The target is TsaE, the tRNA threonylcarbamoyladenosine biosynthesis protein from Campylobacter.

Target sequence: MKKQFILNENELNELIKELPLNGVIILQGDLASGKTTLCKKIAQFLGKNENLSSPTFALMQDYGDLYHYDLYRIDCDEIMLNGLFENFFEDGLHLVEWGDEKLIKRLLKYEISVCVVKISLKKNARHYEIEKR

Starting minibinder: GLTLKDYERKFKNLVKMFEFIYRYVDKKGLGEEVAELIANFEKQMAVTSKALSEAGSRLSSEELKKLVDKLREKGRAIDRKIDELDA

Modelled complex:
Amino acid sequence: MKKQFILNENELNELIKELPLNGVIILQGDLASGKTTLCKKIAQFLGKNENLSSPTFALMQDYGDLYHYDLYRIDCDEIMLNGLFENFFEDGLHLVEWGDEKLIKRLLKYEISVCVVKISLKKNARHYEIEKR
Amino acid sequence: GLTLKDYERKFKNLVKMFEFIYRYVDKKGLGEEVAELIANFEKQMAVTSKALSEAGSRLSSEELKKLVDKLREKGRAIDRKIDELDA
Repeated sequence: MKKQFILNENELNELIKELPLNGVIILQGDLASGKTTLCKKIAQFLGKNENLSSPTFALMQDYGDLYHYDLYRIDCDEIMLNGLFENFFEDGLHLVEWGDEKLIKRLLKYEISVCVVKISLKKNARHYEIEKR
Repeated sequence: GLTLKDYERKFKNLVKMFEFIYRYVDKKGLGEEVAELIANFEKQMAVTSKALSEAGSRLSSEELKKLVDKLREKGRAIDRKIDELDA
């Protein structure tokens, strides 16, 4: 199922209400497209840590039942090798910046629910496309 | 560093992952092709489970890490073989 939104940052609750509260959300989009901002808004909507920031070098931050990943510098094979992949089996919501199709296919192979959010810039707003895989 | 509870959680997640590997192997009829690799994982799983339950508090973080890393590598071997057979 695909659904699309054209929203400003202050309207993101409309999008977030349509997102799953468990499983994996893959955030895709170019640098500065708003992936981290959406992760912060999701965390805020869930009443989580106000100081959420992209984990970058650490690859993942654990906020209890919310996990925030930045996979810009690493590929799926490295995730499998270094033990990060099994963390996706933790109960909760997993927010993944820069997840690629190889990762998505592997998550689905292990029957983990995946929702993909694609973000792009549109003139005076941002375009969000949700696809529940 | 990481605690015994952290390594118990990692062990639990590796076992969950293996349960899905079993299901996939059965669905695709790959049991004969991966039988030895599965046996190797099951042996390490028993060793790791026993170590965590019986001696975990006496093991250093580094010893716990080695046990969990060994199990992960056995699981990786199965996953790599499945990818090869699926190709």

Every structure and binding effect described here is a computed estimate, and none has been tested experimentally.

## Step 1: K16->R

What does K16->R do in the binder's first helix? The variant scores about level with the start, which remains the parent sequence, the best design so far. Like lysine, arginine rests against the target's F89 and hydrogen-bonds to its backbone. It adds a salt bridge to target D91, but that brings no clear predicted benefit.

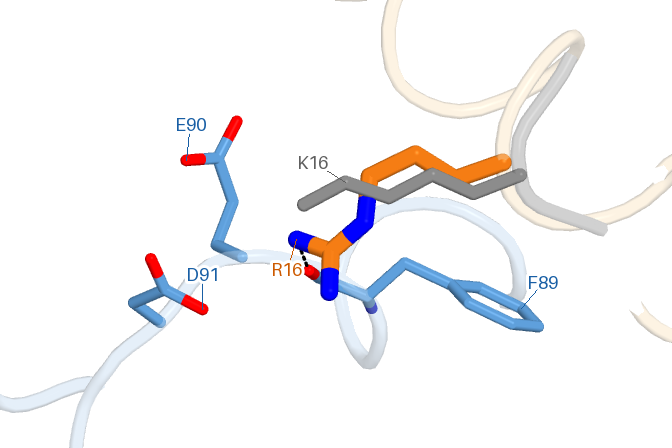
K16->R beside target F89, E90 and D91, with the old side chain in gray, the new one in orange and target residues in blue. These views use one predicted model apiece and draw its polar contacts as dashes; some don't hold up in repeat predictions, and the text doesn't count them.

## Step 2: R72->V and R76->K

How does the third helix respond to R72->V with R76->K? The modelled interaction gets weaker. Valine still touches target G83 but loses arginine's packing and salt bridge with E86, while K76 keeps target M80 and adds L81. The binder's K10 now pairs with E86, apparently without making up the loss. Neither edit is kept.

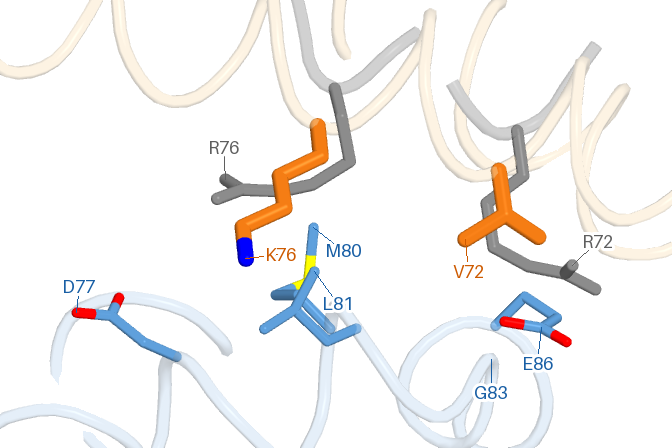
R72->V and R76->K near target M80, L81, G83 and E86.

## Step 3: M17->F and R72->H

What about M17->F in the first helix, together with R72->H? This pair scores below the parent sequence. Phenylalanine retains target F89 and Y110 but trades F85 for E86. Histidine hydrogen-bonds to target E86 and the M80 backbone, yet this mostly neutral side chain forms no salt bridge. Either edit could be responsible.

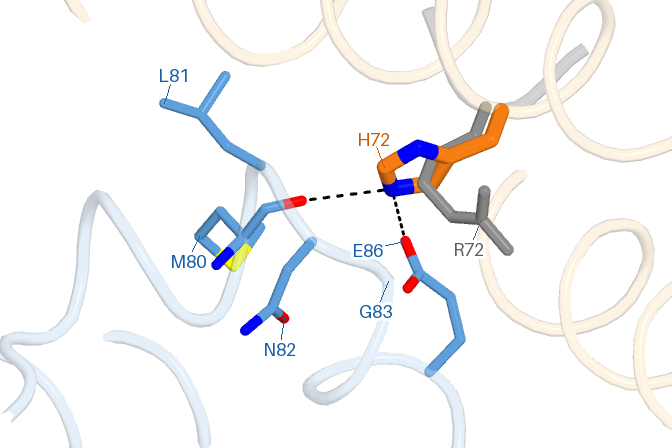
R72->H among target M80, L81, G83 and E86.

## Step 4: Y24->E

Does Y24->E, farther along the first helix, make a difference? The prediction hardly moves, so tyrosine stays. Its packing against target K109 gives way to a salt bridge with the same lysine, and the binder's I21 loses touch with target Y110. Lysine offers both a greasy stem and a charged tip, which may let it accept either partner.

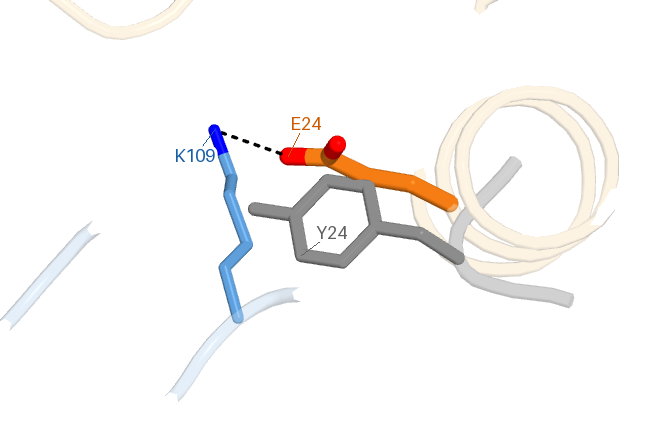
Y24->E next to target K109.

## Step 5: D79->Y

What happens when D79->Y puts a ring on the third helix? The design scores about the same as the parent sequence, which stands. Aspartate's salt bridge to target R106 and hydrogen bond to Y110 disappear, and tyrosine leans on target M80 instead. Nonpolar contact may roughly repay the lost polar bonds.

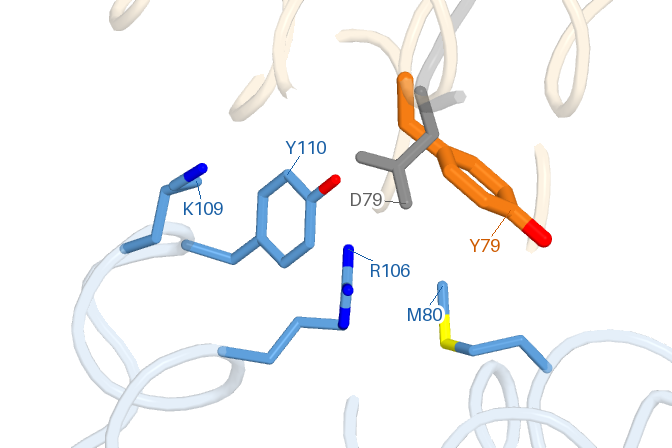
D79->Y with target M80, R106, K109 and Y110.

## Step 6: D83->W

How does D83->W fare, one helical turn later? The modelled interaction is essentially unchanged, and the edit is set aside. Aspartate forms salt bridges with target R106 and K109, whereas tryptophan lies against both and against K105. Their long side chains seem to offer enough packing surface to offset the missing charge attraction.

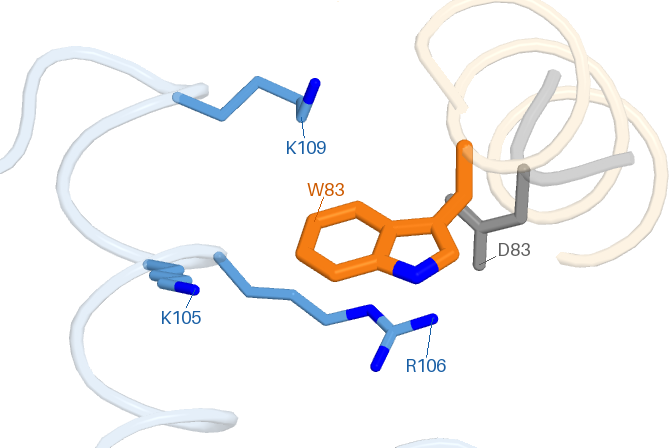
D83->W alongside target K105, R106 and K109.

## Step 7: R72->Y and R76->V

Where does R72->Y with R76->V land? It comes out behind in the prediction. Tyrosine contacts target M80, G83 and E86 and hydrogen-bonds to the M80 backbone, but cannot reproduce arginine's salt bridge to E86. Valine preserves position 76's contact with M80. Suspicion therefore falls on position 72, even though the binder's K10 again pairs with E86.

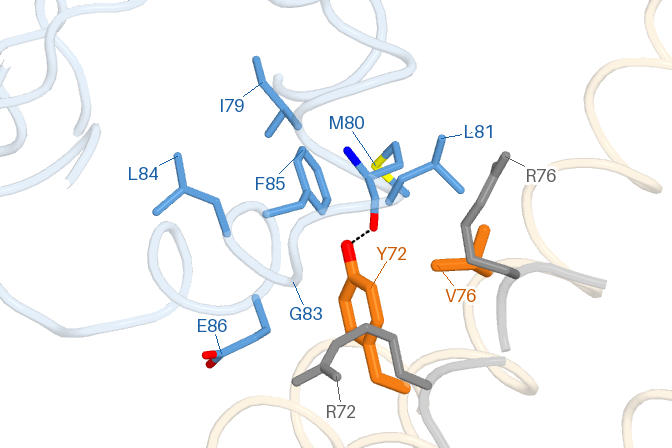
R72->Y and R76->V by a stretch of the target including M80, G83 and E86.

## Step 8: R9->Y and R72->A

What follows from R9->Y in the first helix plus R72->A? The modelled interaction gets much weaker. Position 9 exchanges its salt bridge to target E90 for a hydrogen bond to N87, and alanine at 72 makes no lasting contact with the target. Removing arginine partners from both E86 and E90 plausibly explains the large drop, though each edit's share is unknown.

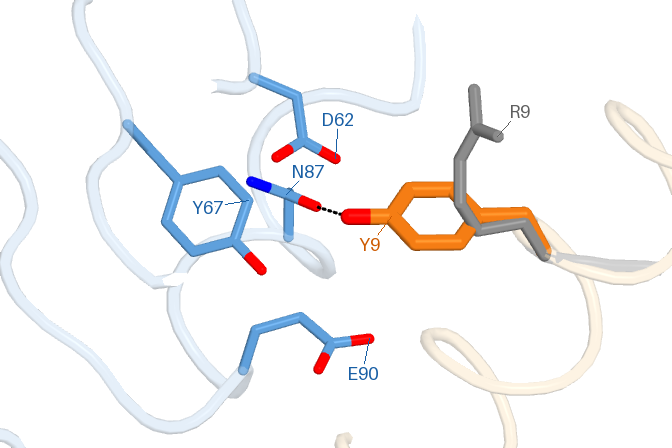
R9->Y near target D62, Y67, N87 and E90, with the old binder superimposed on the new pose.

## Step 9: L14->E

What is the effect of L14->E in the first helix? It scores below the parent sequence. Leucine sits against target E86, and glutamate keeps that contact while bringing a negative charge up close. The salt bridge from the binder's R72 to E86 also disappears. Repulsion and the broken pairing are likely causes, so leucine stays.

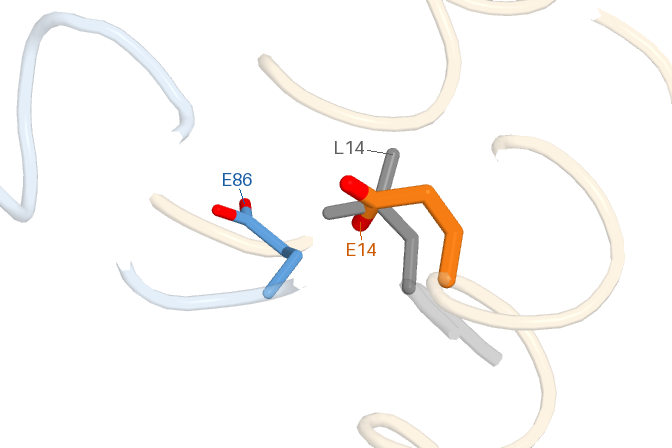
L14->E facing target E86.

## Step 10: F20->D

How does the first helix take F20->D? The variant falls behind in the prediction. Phenylalanine spans target F89, Y110 and E111, while aspartate packs only against Y110 and puts its negative charge near E111. Lost packing, repulsion or both could matter, and this step alone cannot separate them.

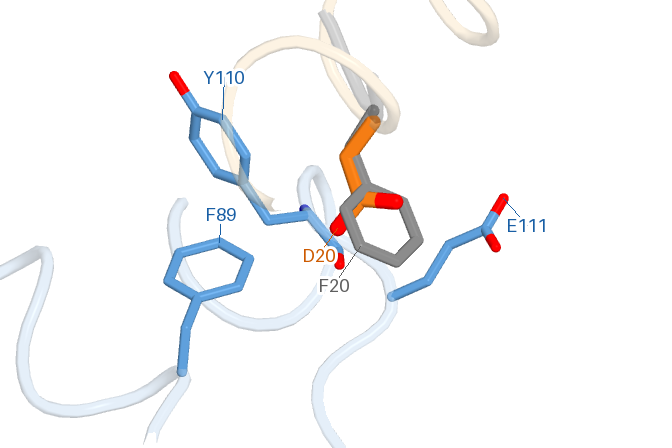
F20->D beside target F89, Y110 and E111.

## Step 11: N13->A and F20->G

What if N13->A and F20->G both trim the first helix? The result scores roughly even with the parent sequence, which is retained. Alanine still touches target E86 and E90 but loses F89 and the hydrogen bond to E90. Glycine only grazes target Y110, which gains contacts from the binder's Y24 and D79. The F20 ring looks dispensable, suggesting that aspartate's problem is its charge.

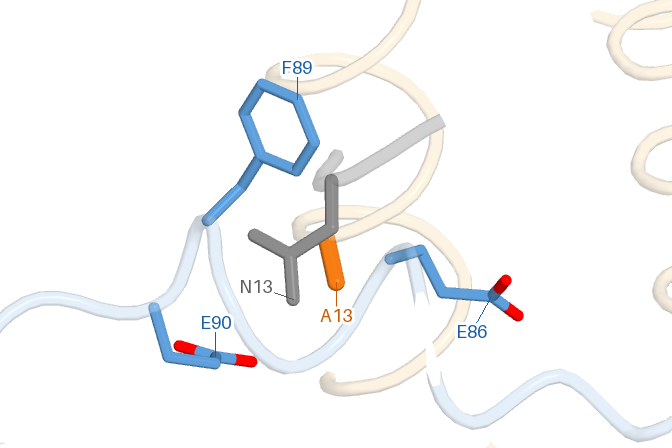
N13->A with target E86, F89 and E90.

## Step 12: R76->V

What does R76->V do by itself? The modelled interaction gets stronger, and this variant becomes the parent sequence. Valine meets target M80 just as arginine does, and the binder's D79 now touches M80 too. A compact nonpolar side chain may suit that methionine better than a long, charged one. Step 7 differs from this design only by R72->Y, which pins its loss on that edit.

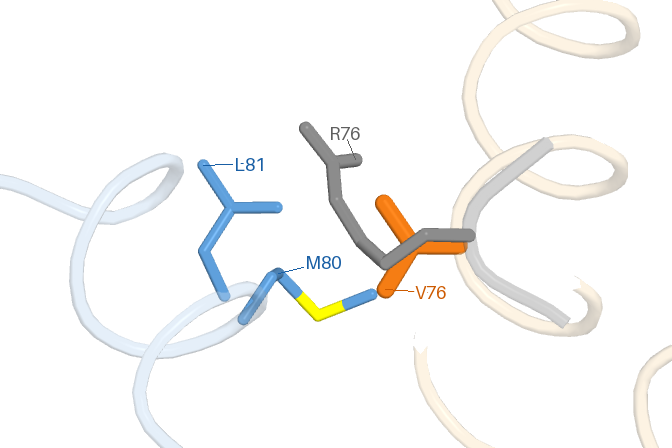
R76->V next to target M80 and L81.

## Step 13: N13->R and D83->Q

With V76 in place, what do N13->R and D83->Q bring? They come out ahead in the prediction, and both enter the parent sequence. Arginine turns the hydrogen bond with target E90 into a salt bridge and adds a hydrogen bond to N87. Glutamine replaces salt bridges to target R106 and K109 with hydrogen bonds, and also lies along R106. Longer reach may help at either site, but the credit cannot be divided.

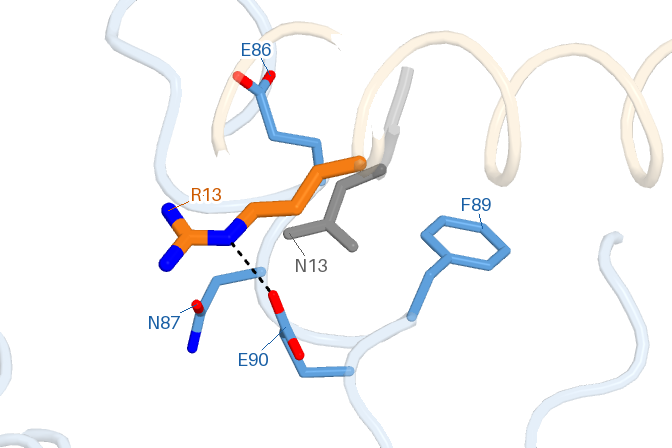
N13->R among target E86, N87, F89 and E90.

## Step 14: K16->R

Does K16->R behave differently in this background? It again scores about level, so lysine stays. Here K16 already touches target F89 and forms a salt bridge with D91. Arginine keeps both and adds a hydrogen bond to the F89 backbone, apparently too little to matter.

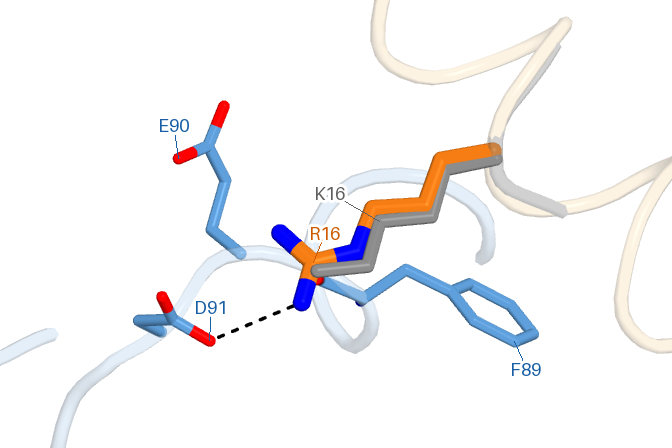
K16->R near target F89, E90 and D91.

## Step 15: L14->F and R80->P

What comes of pairing L14->F with R80->P in the third helix? The design scores far below the parent sequence. Before the edits, L14 touches target E86 and R80 only brushes L81. Afterward the binder cannot be placed reliably, so there are no new contacts to interpret. Proline lacks the backbone hydrogen that a helix relies on, and phenylalanine may crowd the interface, but both explanations are conjecture.

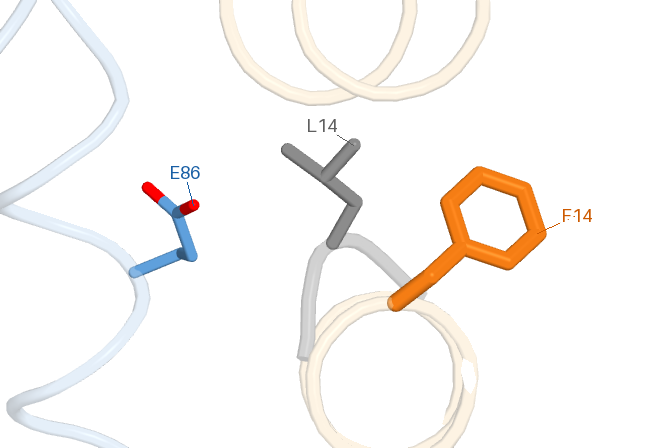
L14->F shown with target E86.

## Step 16: F20->I and I82->F

How about F20->I along with I82->F in the third helix? The modelled interaction weakens. I20 keeps phenylalanine's contacts with target F89, Y110 and E111. Position 82, however, leaves target Y110 and merely skims K109, while the binder's Q83 loses its hydrogen bond to target R106. The larger ring at 82 may disturb its neighbors, though the paired edits leave that unproven.

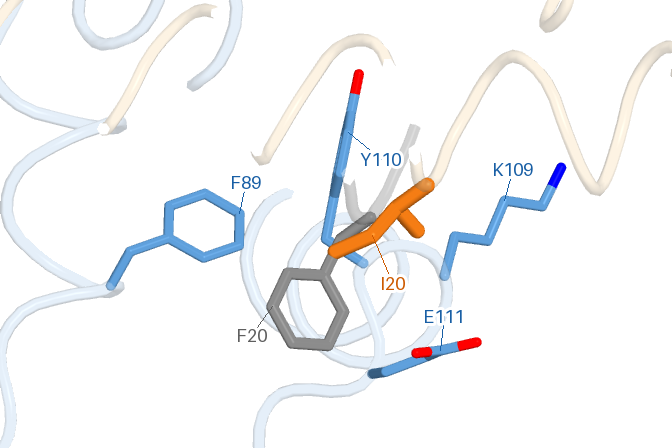
F20->I beside target F89, K109, Y110 and E111.

## Step 17: R13->N and Q83->E

What changes with R13->N and Q83->E? The prediction is close to a tie, and the parent sequence holds. Asparagine gives up target N87 and returns from a salt bridge to a hydrogen bond with E90. Glutamate makes the opposite trade, forming salt bridges with target R106 and K109. The effects may cancel, or both may be small.

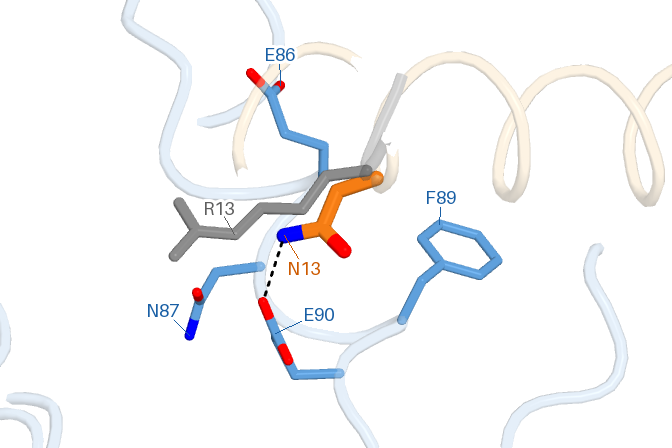
R13->N with target E86, N87, F89 and E90.

## Step 18: R13->N and F20->A

And if R13->N comes with F20->A? This pair scores above the parent sequence, and both edits are kept. Asparagine again hydrogen-bonds to target E90 in place of arginine's salt bridge. Alanine retains target F89 and Y110 but releases E111, against which the binder's R23 now packs.

Step 17 hints that the smaller residue at 20 is what helps, though no variant isolates it. The contacts do not fully explain the gain, since the binder's K16 also loses its salt bridge to target D91 and its D79 sits near the like-charged target D77.

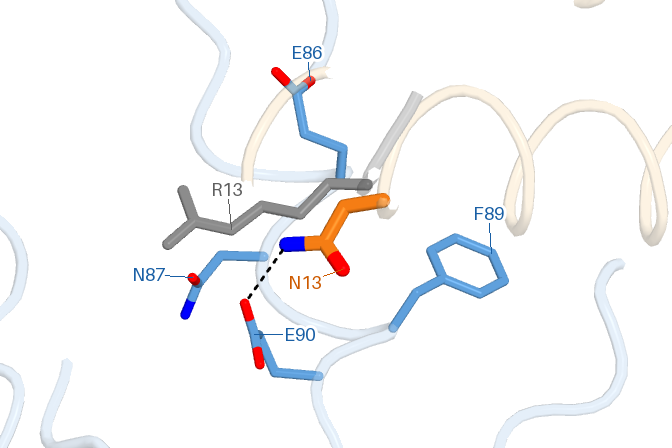
R13->N near target E86, N87, F89 and E90.

## What TsaE wants from a binder

The best design overall comes from step 18. It differs from the start by F20->A, R76->V and D83->Q, and comes out far ahead of it in the prediction, with a confidently modelled interface.

Final sequence: GLTLKDYERKFKNLVKMFEAIYRYVDKKGLGEEVAELIANFEKQMAVTSKALSEAGSRLSSEELKKLVDKLREKGVAIDRKIQELDA

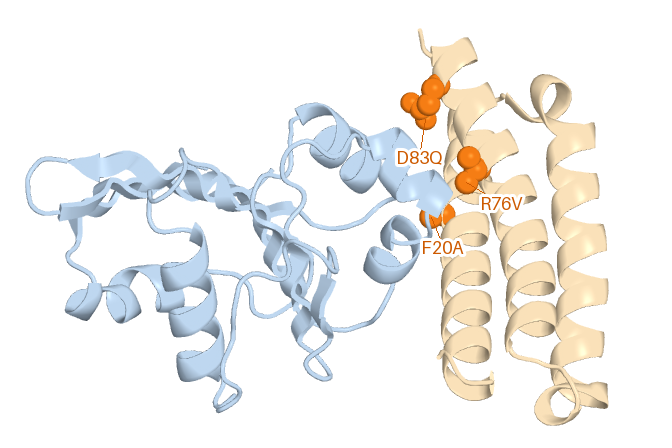
The whole final complex, with the target in pale blue, the binder in pale orange and side chains that differ from the start as orange spheres.

The predictions favor positive charge facing the target's acidic residues. Binder R72 pairs with target E86, and every variant replacing it falls behind. Binder R9 reaches target D62 and E90, while R23 meets target E111. Position 16 accepts lysine or arginine.

On the target's nonpolar surfaces, they favor modestly sized nonpolar side chains: binder V76 against M80 and L81, M17 against F85 and F89, and A20 and I21 against Y110. The rest is more forgiving. Binder position 13 can reach target E90 with asparagine or arginine, and positions 24, 79 and 83, near target R106 and K109, tolerate acidic or aromatic residues, with glutamine at 83 in the best design.

The predictions argue against acidic residues at binder positions 14 and 20, next to target E86 and E111. On the less certain evidence of paired edits, they also discourage phenylalanine at 14, 17 or 82 and proline within the third helix.